# Antibody Fv variants against a HicA family toxin

The target was a type II toxin-antitoxin system HicA family toxin from Halobacteria.

Target sequence: MADPLRADAGELTAEEILTALHDGRRVIVKTEMLGSKHEITLRHDGGVYYCDTPTTLHKHESTEEMRQCIQNQGYAAD

Starting Fv, numbered sequentially along each chain: VH: QVQLVQSGAEVKKPGASVKVSCKAFGYNFLSSLIHWVRQAPGQGLEWVGWILITNGDTRYAQKFQGRVTMTRDTSISTAYMELSRLRSDDTAVYYCARANALTVGRFISWGQGTMVTVSS VL: DIQMTQSPSSVSASVGDRVTIACQASQYIHDLLNWYQQRPGKAPQLLIYKASSLHSGVPSRFSGSGSGTDFTLTINSLQPEDFATYYCQQYYSAPLTFGGGTKLEIK

This is the structural model for those sequences.
Amino acid sequence: MADPLRADAGELTAEEILTALHDGRRVIVKTEMLGSKHEITLRHDGGVYYCDTPTTLHKHESTEEMRQCIQNQGYAAD
Amino acid sequence: QVQLVQSGAEVKKPGASVKVSCKAFGYNFLSSLIHWVRQAPGQGLEWVGWILITNGDTRYAQKFQGRVTMTRDTSISTAYMELSRLRSDDTAVYYCARANALTVGRFISWGQGTMVTVSS
Amino acid sequence: DIQMTQSPSSVSASVGDRVTIACQASQYIHDLLNWYQQRPGKAPQLLIYKASSLHSGVPSRFSGSGSGTDFTLTINSLQPEDFATYYCQQYYSAPLTFGGGTKLEIK
């Protein structure tokens, strides 16, 4: 099991995140809301991309869908 | 490069309203949260509120509740702050500042500021 | 509302000096505190977030410390461009609030 890549939301580029996912690493995106900190886990398993948020599991079946999610949700640098 | 460009200086009479714009360049506007912060001449910084760009949800400091409205137009990557029933102590430079929507308190880019002068 | 108290309100220092600025919150805010620099006539710029994390591009002579209610910003080996006003800001709860500022002036 490869070590996870940990970063604050907005620190890594979308391509850095996708490269880590394709290398079999989980990417842990750290968030800071008012008064609280949370983590979002991004992973690629069995050809499916997952975004494990505190409230919802999102699934994407293509790299382009995952890239758009990463960019629109604020996980990556712009 | 990331840039927030604000509308120009305004001179208003007491009782009027002002609407300041903040146009974003060089980043994904939808992934952001826009704060508005003001600074009276020679004074410190005061938070007015924020708007979450994806859905338009707002949060205002209590002292501005009922007088401030924050909106955005995602088609032109622009956020707005409207302050009504102006009074002389609303005279300040008004800044927009962006945060990543997932690190909400971190003001990573600032507009150049818009001077609003309220005088009779 | 959480009040942020900065001290001193102003400080005179020379290039090369070490300067420490204090910020105190009226209640517990964990490490959810940022520092900003504002040069005259300019918008503020982020220096430090999460009490001690250096924002990208900020020189290593800046450092932050503290948690809970008591925080400090330290500038080692003061440079000419560091003469500015510094603000702390809490993001534990709304309304987000700033300290009153500390003006750093050339001696």

All structures were computed, and each effect described reflects a model's rating of the predicted interface rather than a measurement.

## Around CDR-H3 and the VL loops

The first candidate, VH Arg106→Ala, replaced a CDR-H3 arginine that formed salt bridges with target Asp8 and Glu32. It was predicted to bind far more weakly than the starting design, which served as the reference. The model could not place the Fv reliably, plausibly because alanine left both acidic residues without a central positive partner.

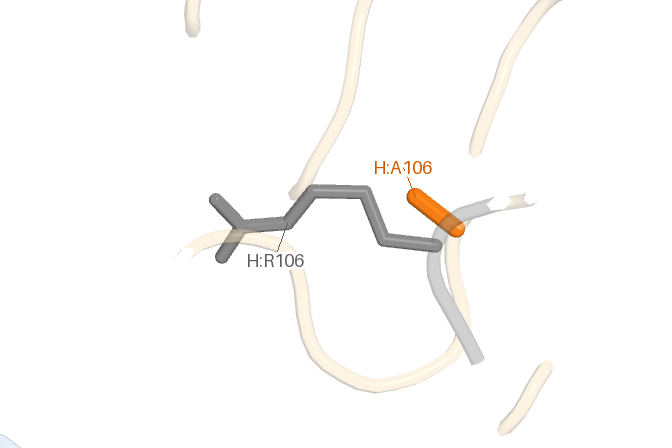
VH Arg106→Ala, with the reference overlaid on the candidate; close-ups show the old side chain in gray, the new one in orange and any target residues in blue. In every panel, a dashed line is a polar contact in that particular model; the text counts only contacts that most of the models share.

VL Tyr49→Asn changed a framework residue that hydrogen-bonded to target Glu11. Predicted binding was far weaker, and no dependable arrangement of the complex emerged. Asparagine can also donate a hydrogen bond, but was probably too short to stand in for tyrosine.

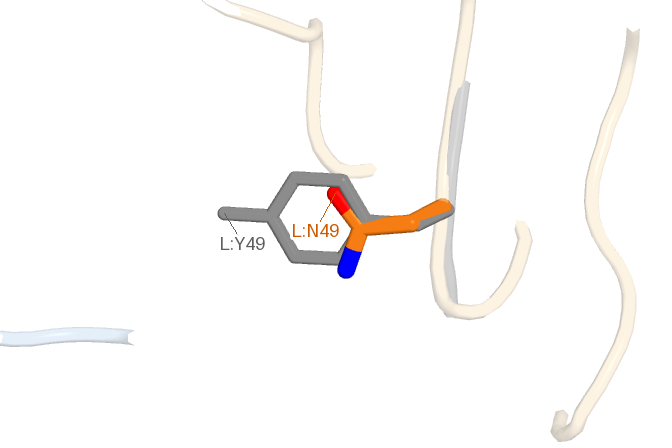
VL Tyr49→Asn, with the reference overlaid on the candidate.

VH Leu102→Tyr altered a CDR-H3 residue that nestled against target Ala9, Thr31 and Tyr75 and shared a backbone hydrogen bond with Glu32. This candidate was predicted to bind far more weakly. Its position on the target was uncertain, although a rigid ring may simply have fitted poorly where leucine had sat.

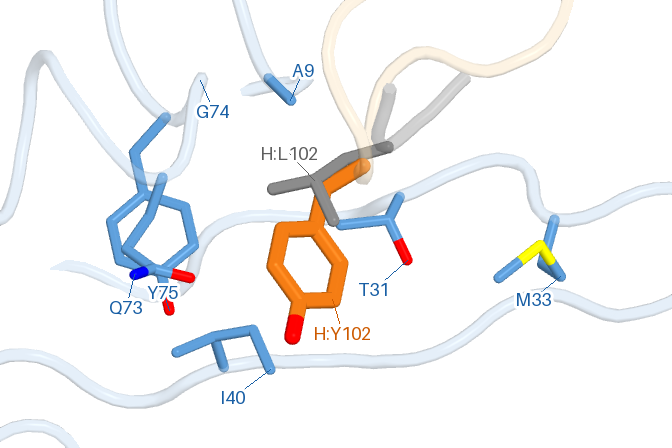
VH Leu102→Tyr among target Ala9, Thr31, Met33 and Tyr75.

In CDR-L1, VL Leu32→Pro replaced a side chain resting against target Gly35. Predicted binding was about the same, and the reference was kept. Proline only grazed target Glu32 and Gly35. VL Lys50 lost its salt bridge to target Glu32, while VH Leu102 gained contact with target Gly74. The leucine at VL position 32 appeared dispensable.

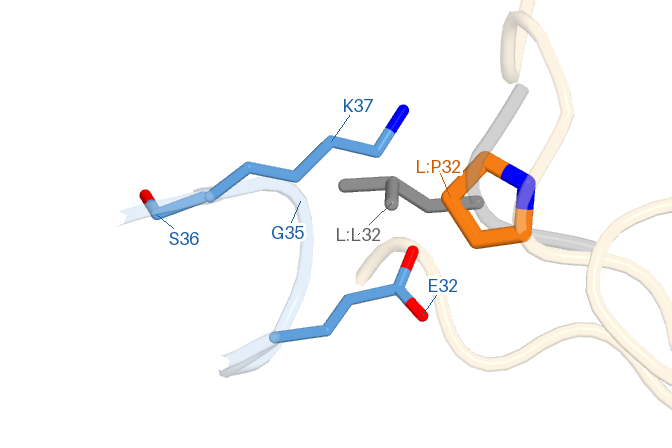
VL Leu32→Pro beside target Glu32, Gly35, Ser36 and Lys37.

The next candidate combined VH Thr58→Ala + VH Thr103→Ser + VL Ser53→Lys. The residues in CDR-H2 and CDR-L2 had no consistent target contact, while VH Thr103 in CDR-H3 brushed target Ala9, Lys30 and Glu32. The combination was predicted to bind more weakly. VL Lys53 gained a salt bridge to target Asp8, but VH Ala58 stayed clear, VH Ser103 made only light contact, and VL Leu96 came away from target Leu34. No single replacement could be blamed.

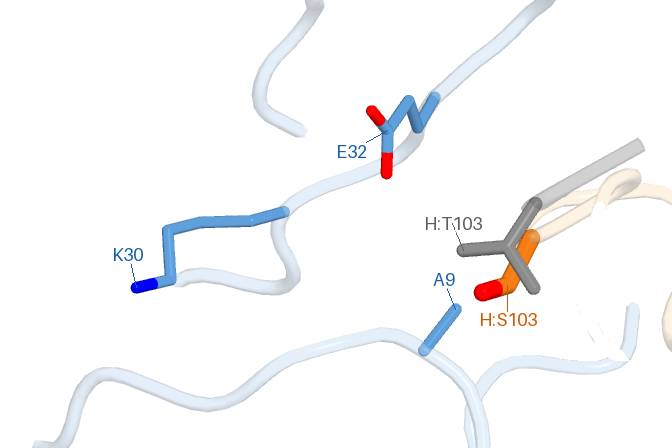
VH Thr103→Ser near target Ala9, Lys30 and Glu32.

VH Arg106→Gln put a neutral, polar side chain in place of the arginine bridging target Asp8 and Glu32. Far weaker binding was predicted, with no reliable placement. Together with the alanine result, this suggested that the site needed arginine's charge or reach, and that polarity alone was insufficient.

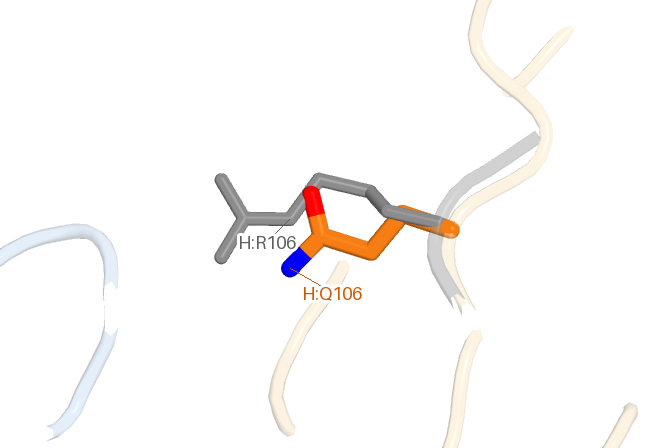
VH Arg106→Gln, with the reference overlaid on the candidate.

## CDR-L1 and target Lys37

VL Asp31→Trp replaced an aspartate that formed a salt bridge with target Lys37. The Fv was predicted to bind far more weakly, and its contacts could not be assigned with confidence. Loss of the charge pair, the bulk of the indole, or both could have been responsible.

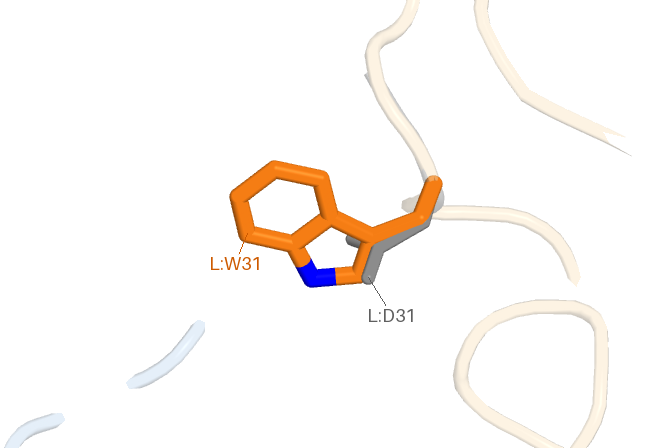
VL Asp31→Trp, with the reference overlaid on the candidate.

VL His30→Asp changed the neighboring residue, which had no lasting contact with the target. This candidate was predicted to bind far more tightly and became the reference. VL Asp30 joined VL Asp31 in pairing with target Lys37, and VH Leu102 gained contact with target Gly74. A second carboxylate probably helped hold the flexible lysine against CDR-L1.

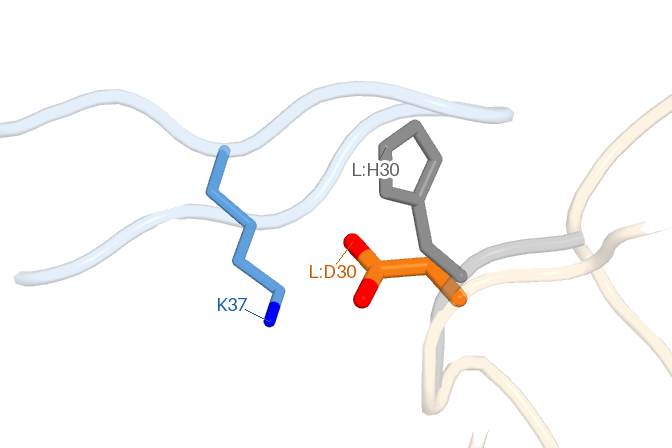
VL His30→Asp with target Lys37.

## The CDR-H3 tip and its neighbors

VH Ala101→Lys lengthened a CDR-H3 residue that had only grazed target Met33. Tighter binding was predicted, and the replacement was carried into the reference. The lysine hydrogen-bonded to the backbone of target Asn72 and lay against Gln73. It formed no salt bridge, so the benefit seemed to come from reaching a helix that alanine could not.

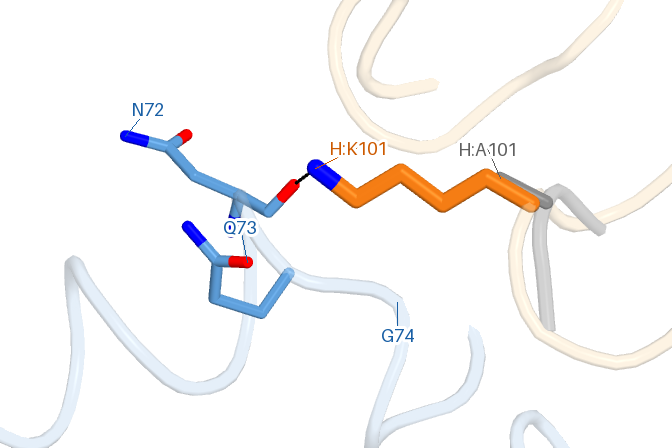
VH Ala101→Lys beside target Asn72, Gln73 and Gly74.

VH Ser31→Ala + VH Thr103→Val + VL Leu32→Ser came next. VH Ser31 in CDR-H1 had skimmed target Gln71, Asn72, Gly74 and Asp78, VH Thr103 had rested on target Glu32, and VL Leu32 on target Gly35. Predicted to bind more tightly, the combination became the reference. VH Val103 and VH Asn100 now pressed against target Ala9, while VH Ala31 and VL Ser32 made only glancing contacts. VH Tyr27 and VH Asn28 gave up some interactions around target Asn72 and Asp78. Nonpolar contact from valine was a plausible contributor, but this candidate did not isolate it.

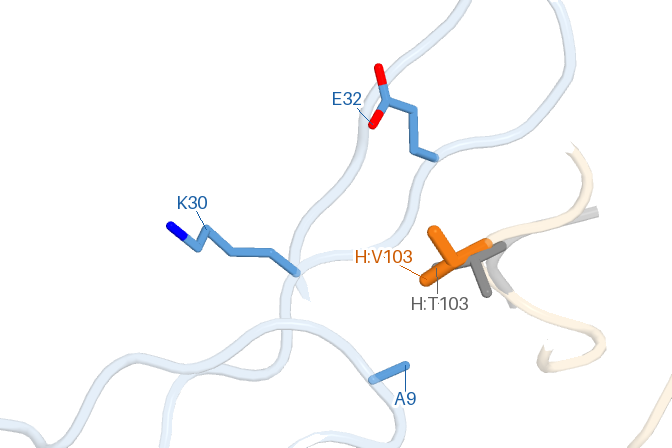
VH Thr103→Val near target Ala9, Lys30 and Glu32.

VH Val103→Ala shortened the side chain lying against target Ala9. The candidate was predicted to bind more weakly. Alanine merely brushed target Glu32, VH Asn100 left target Ala9, and VH Arg106 lost its salt bridges, although VH contacts with target Asn72 and Asp78 returned. Valine's bulk may have helped seat the whole loop.

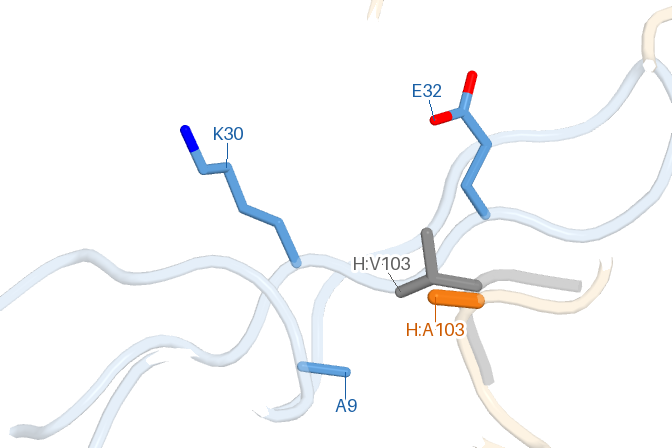
VH Val103→Ala near target Ala9, Lys30 and Glu32.

VL Ser32→Tyr enlarged a residue that scarcely reached target Glu32. Predicted binding was essentially unchanged, so serine stayed. Tyrosine lay across target Glu32, Gly35, Ser36 and Lys37 and hydrogen-bonded to the backbones of Gly35 and Ser36. Meanwhile, VL Asp30 lost its salt bridge to target Lys37, which may have offset those gains.

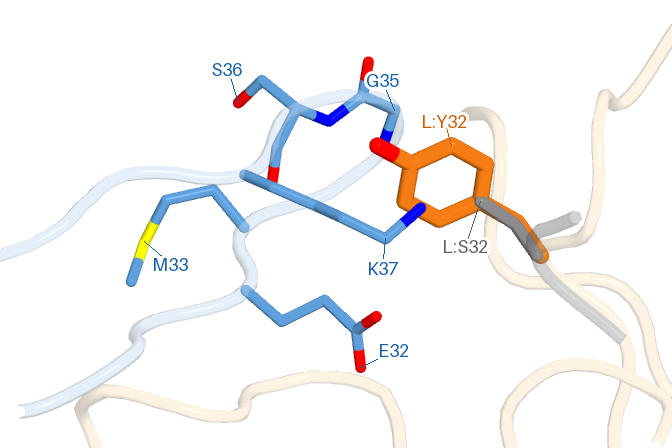
VL Ser32→Tyr with target Glu32, Gly35, Ser36 and Lys37.

Another candidate carried VH Trp50→Tyr + VH Lys101→Ser + VL Tyr49→Phe. The old residues had engaged target Leu34, the Asn72–Gln73 stretch and Glu11, respectively. It was predicted to bind far more weakly. VH Tyr50 in CDR-H2 made no consistent contact, VH Ser101 only skimmed the target, and VL Phe49 lacked the hydroxyl that had bonded to target Glu11. Renewed contacts with target Asp78 apparently did not compensate, and the cost of each replacement could not be separated.

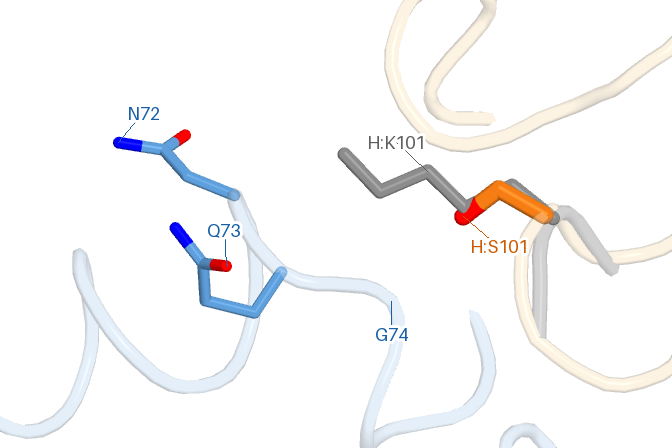
VH Lys101→Ser beside target Asn72, Gln73 and Gly74.

VH Leu102→Arg replaced the leucine lodged among target Ala9, Thr31, Gly74 and Tyr75. Weaker binding was predicted. Arginine kept those contacts and the backbone bond to target Glu32, and added hydrogen bonds to Gln73. However, VH Arg106 lost its salt bridge to target Glu32, and VL Lys50 no longer lay against that residue. As with tyrosine, a larger and more polar side chain seemed to suit the site less well than leucine.

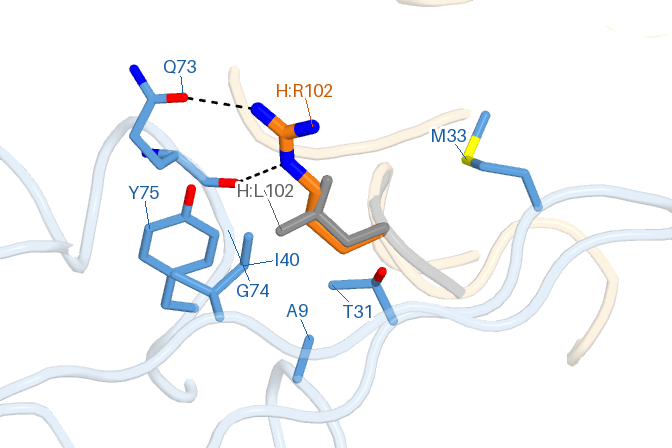
VH Leu102→Arg among target Ala9, Thr31, Gln73, Gly74 and Tyr75.

VH Val103→Lys introduced a charge where valine had met target Ala9. This Fv was predicted to bind more weakly. Lysine contacted target Asp8, Ala9, Thr31 and Glu32, forming a salt bridge with Asp8 and a hydrogen bond to the Lys30 backbone. VL Lys50 lost its hold on target Asp8 and Glu32, suggesting that the new lysine competed with an existing partner.

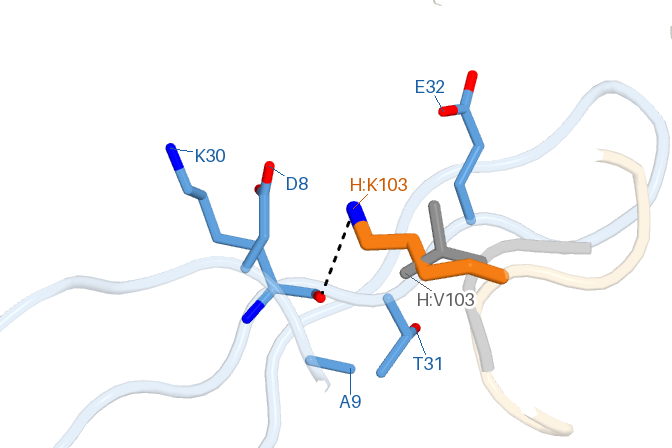
VH Val103→Lys with target Asp8, Ala9, Lys30, Thr31 and Glu32.

VH Val103→Ile + VL Lys50→Asp + VL Tyr91→Pro spanned CDR-H3, CDR-L2 and CDR-L3. The valine had touched target Ala9, and the lysine had paired with target Asp8 while lying against Glu32 and near the like-charged Lys30. The tyrosine had rested on and hydrogen-bonded to target Glu32. Predicted binding stayed about level, and the reference was retained. VH Ile103 spread over target Asp8, Ala9, Thr31 and Glu32, whereas VL Pro91 hardly reached the target. VL Asp50, though close to the acidic target Glu32, paired with target Lys37 as VL Asp30 let go. Broader contact from isoleucine may have balanced the losses, but the individual effects remained unresolved.

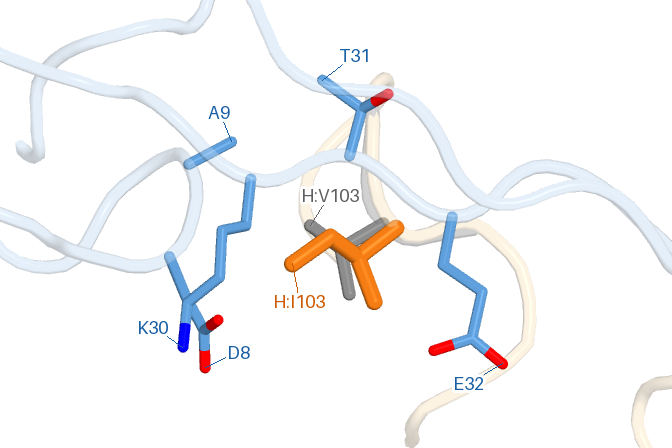
VH Val103→Ile with target Asp8, Ala9, Lys30, Thr31 and Glu32.

## The whole interface

The best design carried VH Ser31→Ala + VH Ala101→Lys + VH Thr103→Val + VL His30→Asp + VL Leu32→Ser. It was predicted to bind far more tightly than the starting Fv, with a confidently modelled interface.

Final sequence: VH: QVQLVQSGAEVKKPGASVKVSCKAFGYNFLASLIHWVRQAPGQGLEWVGWILITNGDTRYAQKFQGRVTMTRDTSISTAYMELSRLRSDDTAVYYCARANKLVVGRFISWGQGTMVTVSS VL: DIQMTQSPSSVSASVGDRVTIACQASQYIDDSLNWYQQRPGKAPQLLIYKASSLHSGVPSRFSGSGSGTDFTLTINSLQPEDFATYYCQQYYSAPLTFGGGTKLEIK

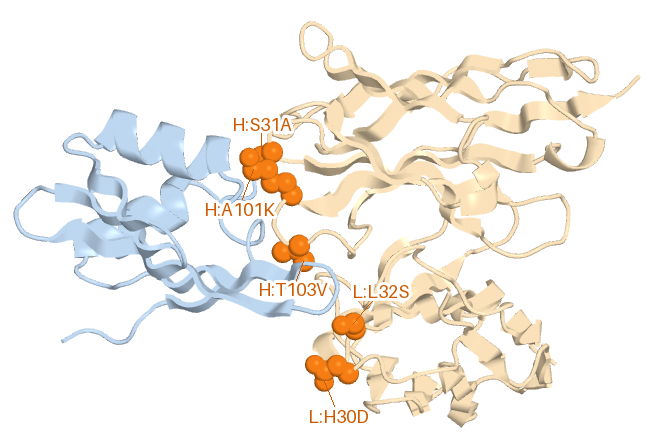
The final complex, with the target in pale blue, the Fv in pale orange and side chains that differ from the start as orange spheres.

The predictions favored a CDR-H3 that paired its backbone with target Glu32 through VH Leu102 and VH Val104 and presented medium-sized aliphatic side chains around target Ala9. Leucine was preferred at VH position 102 and valine at 103, where isoleucine was tolerated in combination. A long hydrogen-bond donor, VH Lys101, extended the interface to the target helix.

Around that core, they favored complementary charges: VH Arg106 facing target Asp8 and Glu32, and VL Asp30 and VL Asp31 facing target Lys37. They also supported keeping VL Tyr49 for target Glu11. VH Trp50 covered target Leu34, though it was never varied alone, while VL position 32 accepted quite different side chains.

The predictions argued against neutralizing VH Arg106, putting a bulky neutral residue at VL position 31, or shrinking VH Val103. They likewise disfavored tyrosine at VH position 102 and positive charge at VH positions 102 and 103. Added contacts often brought no predicted benefit when they came at the expense of an existing salt bridge.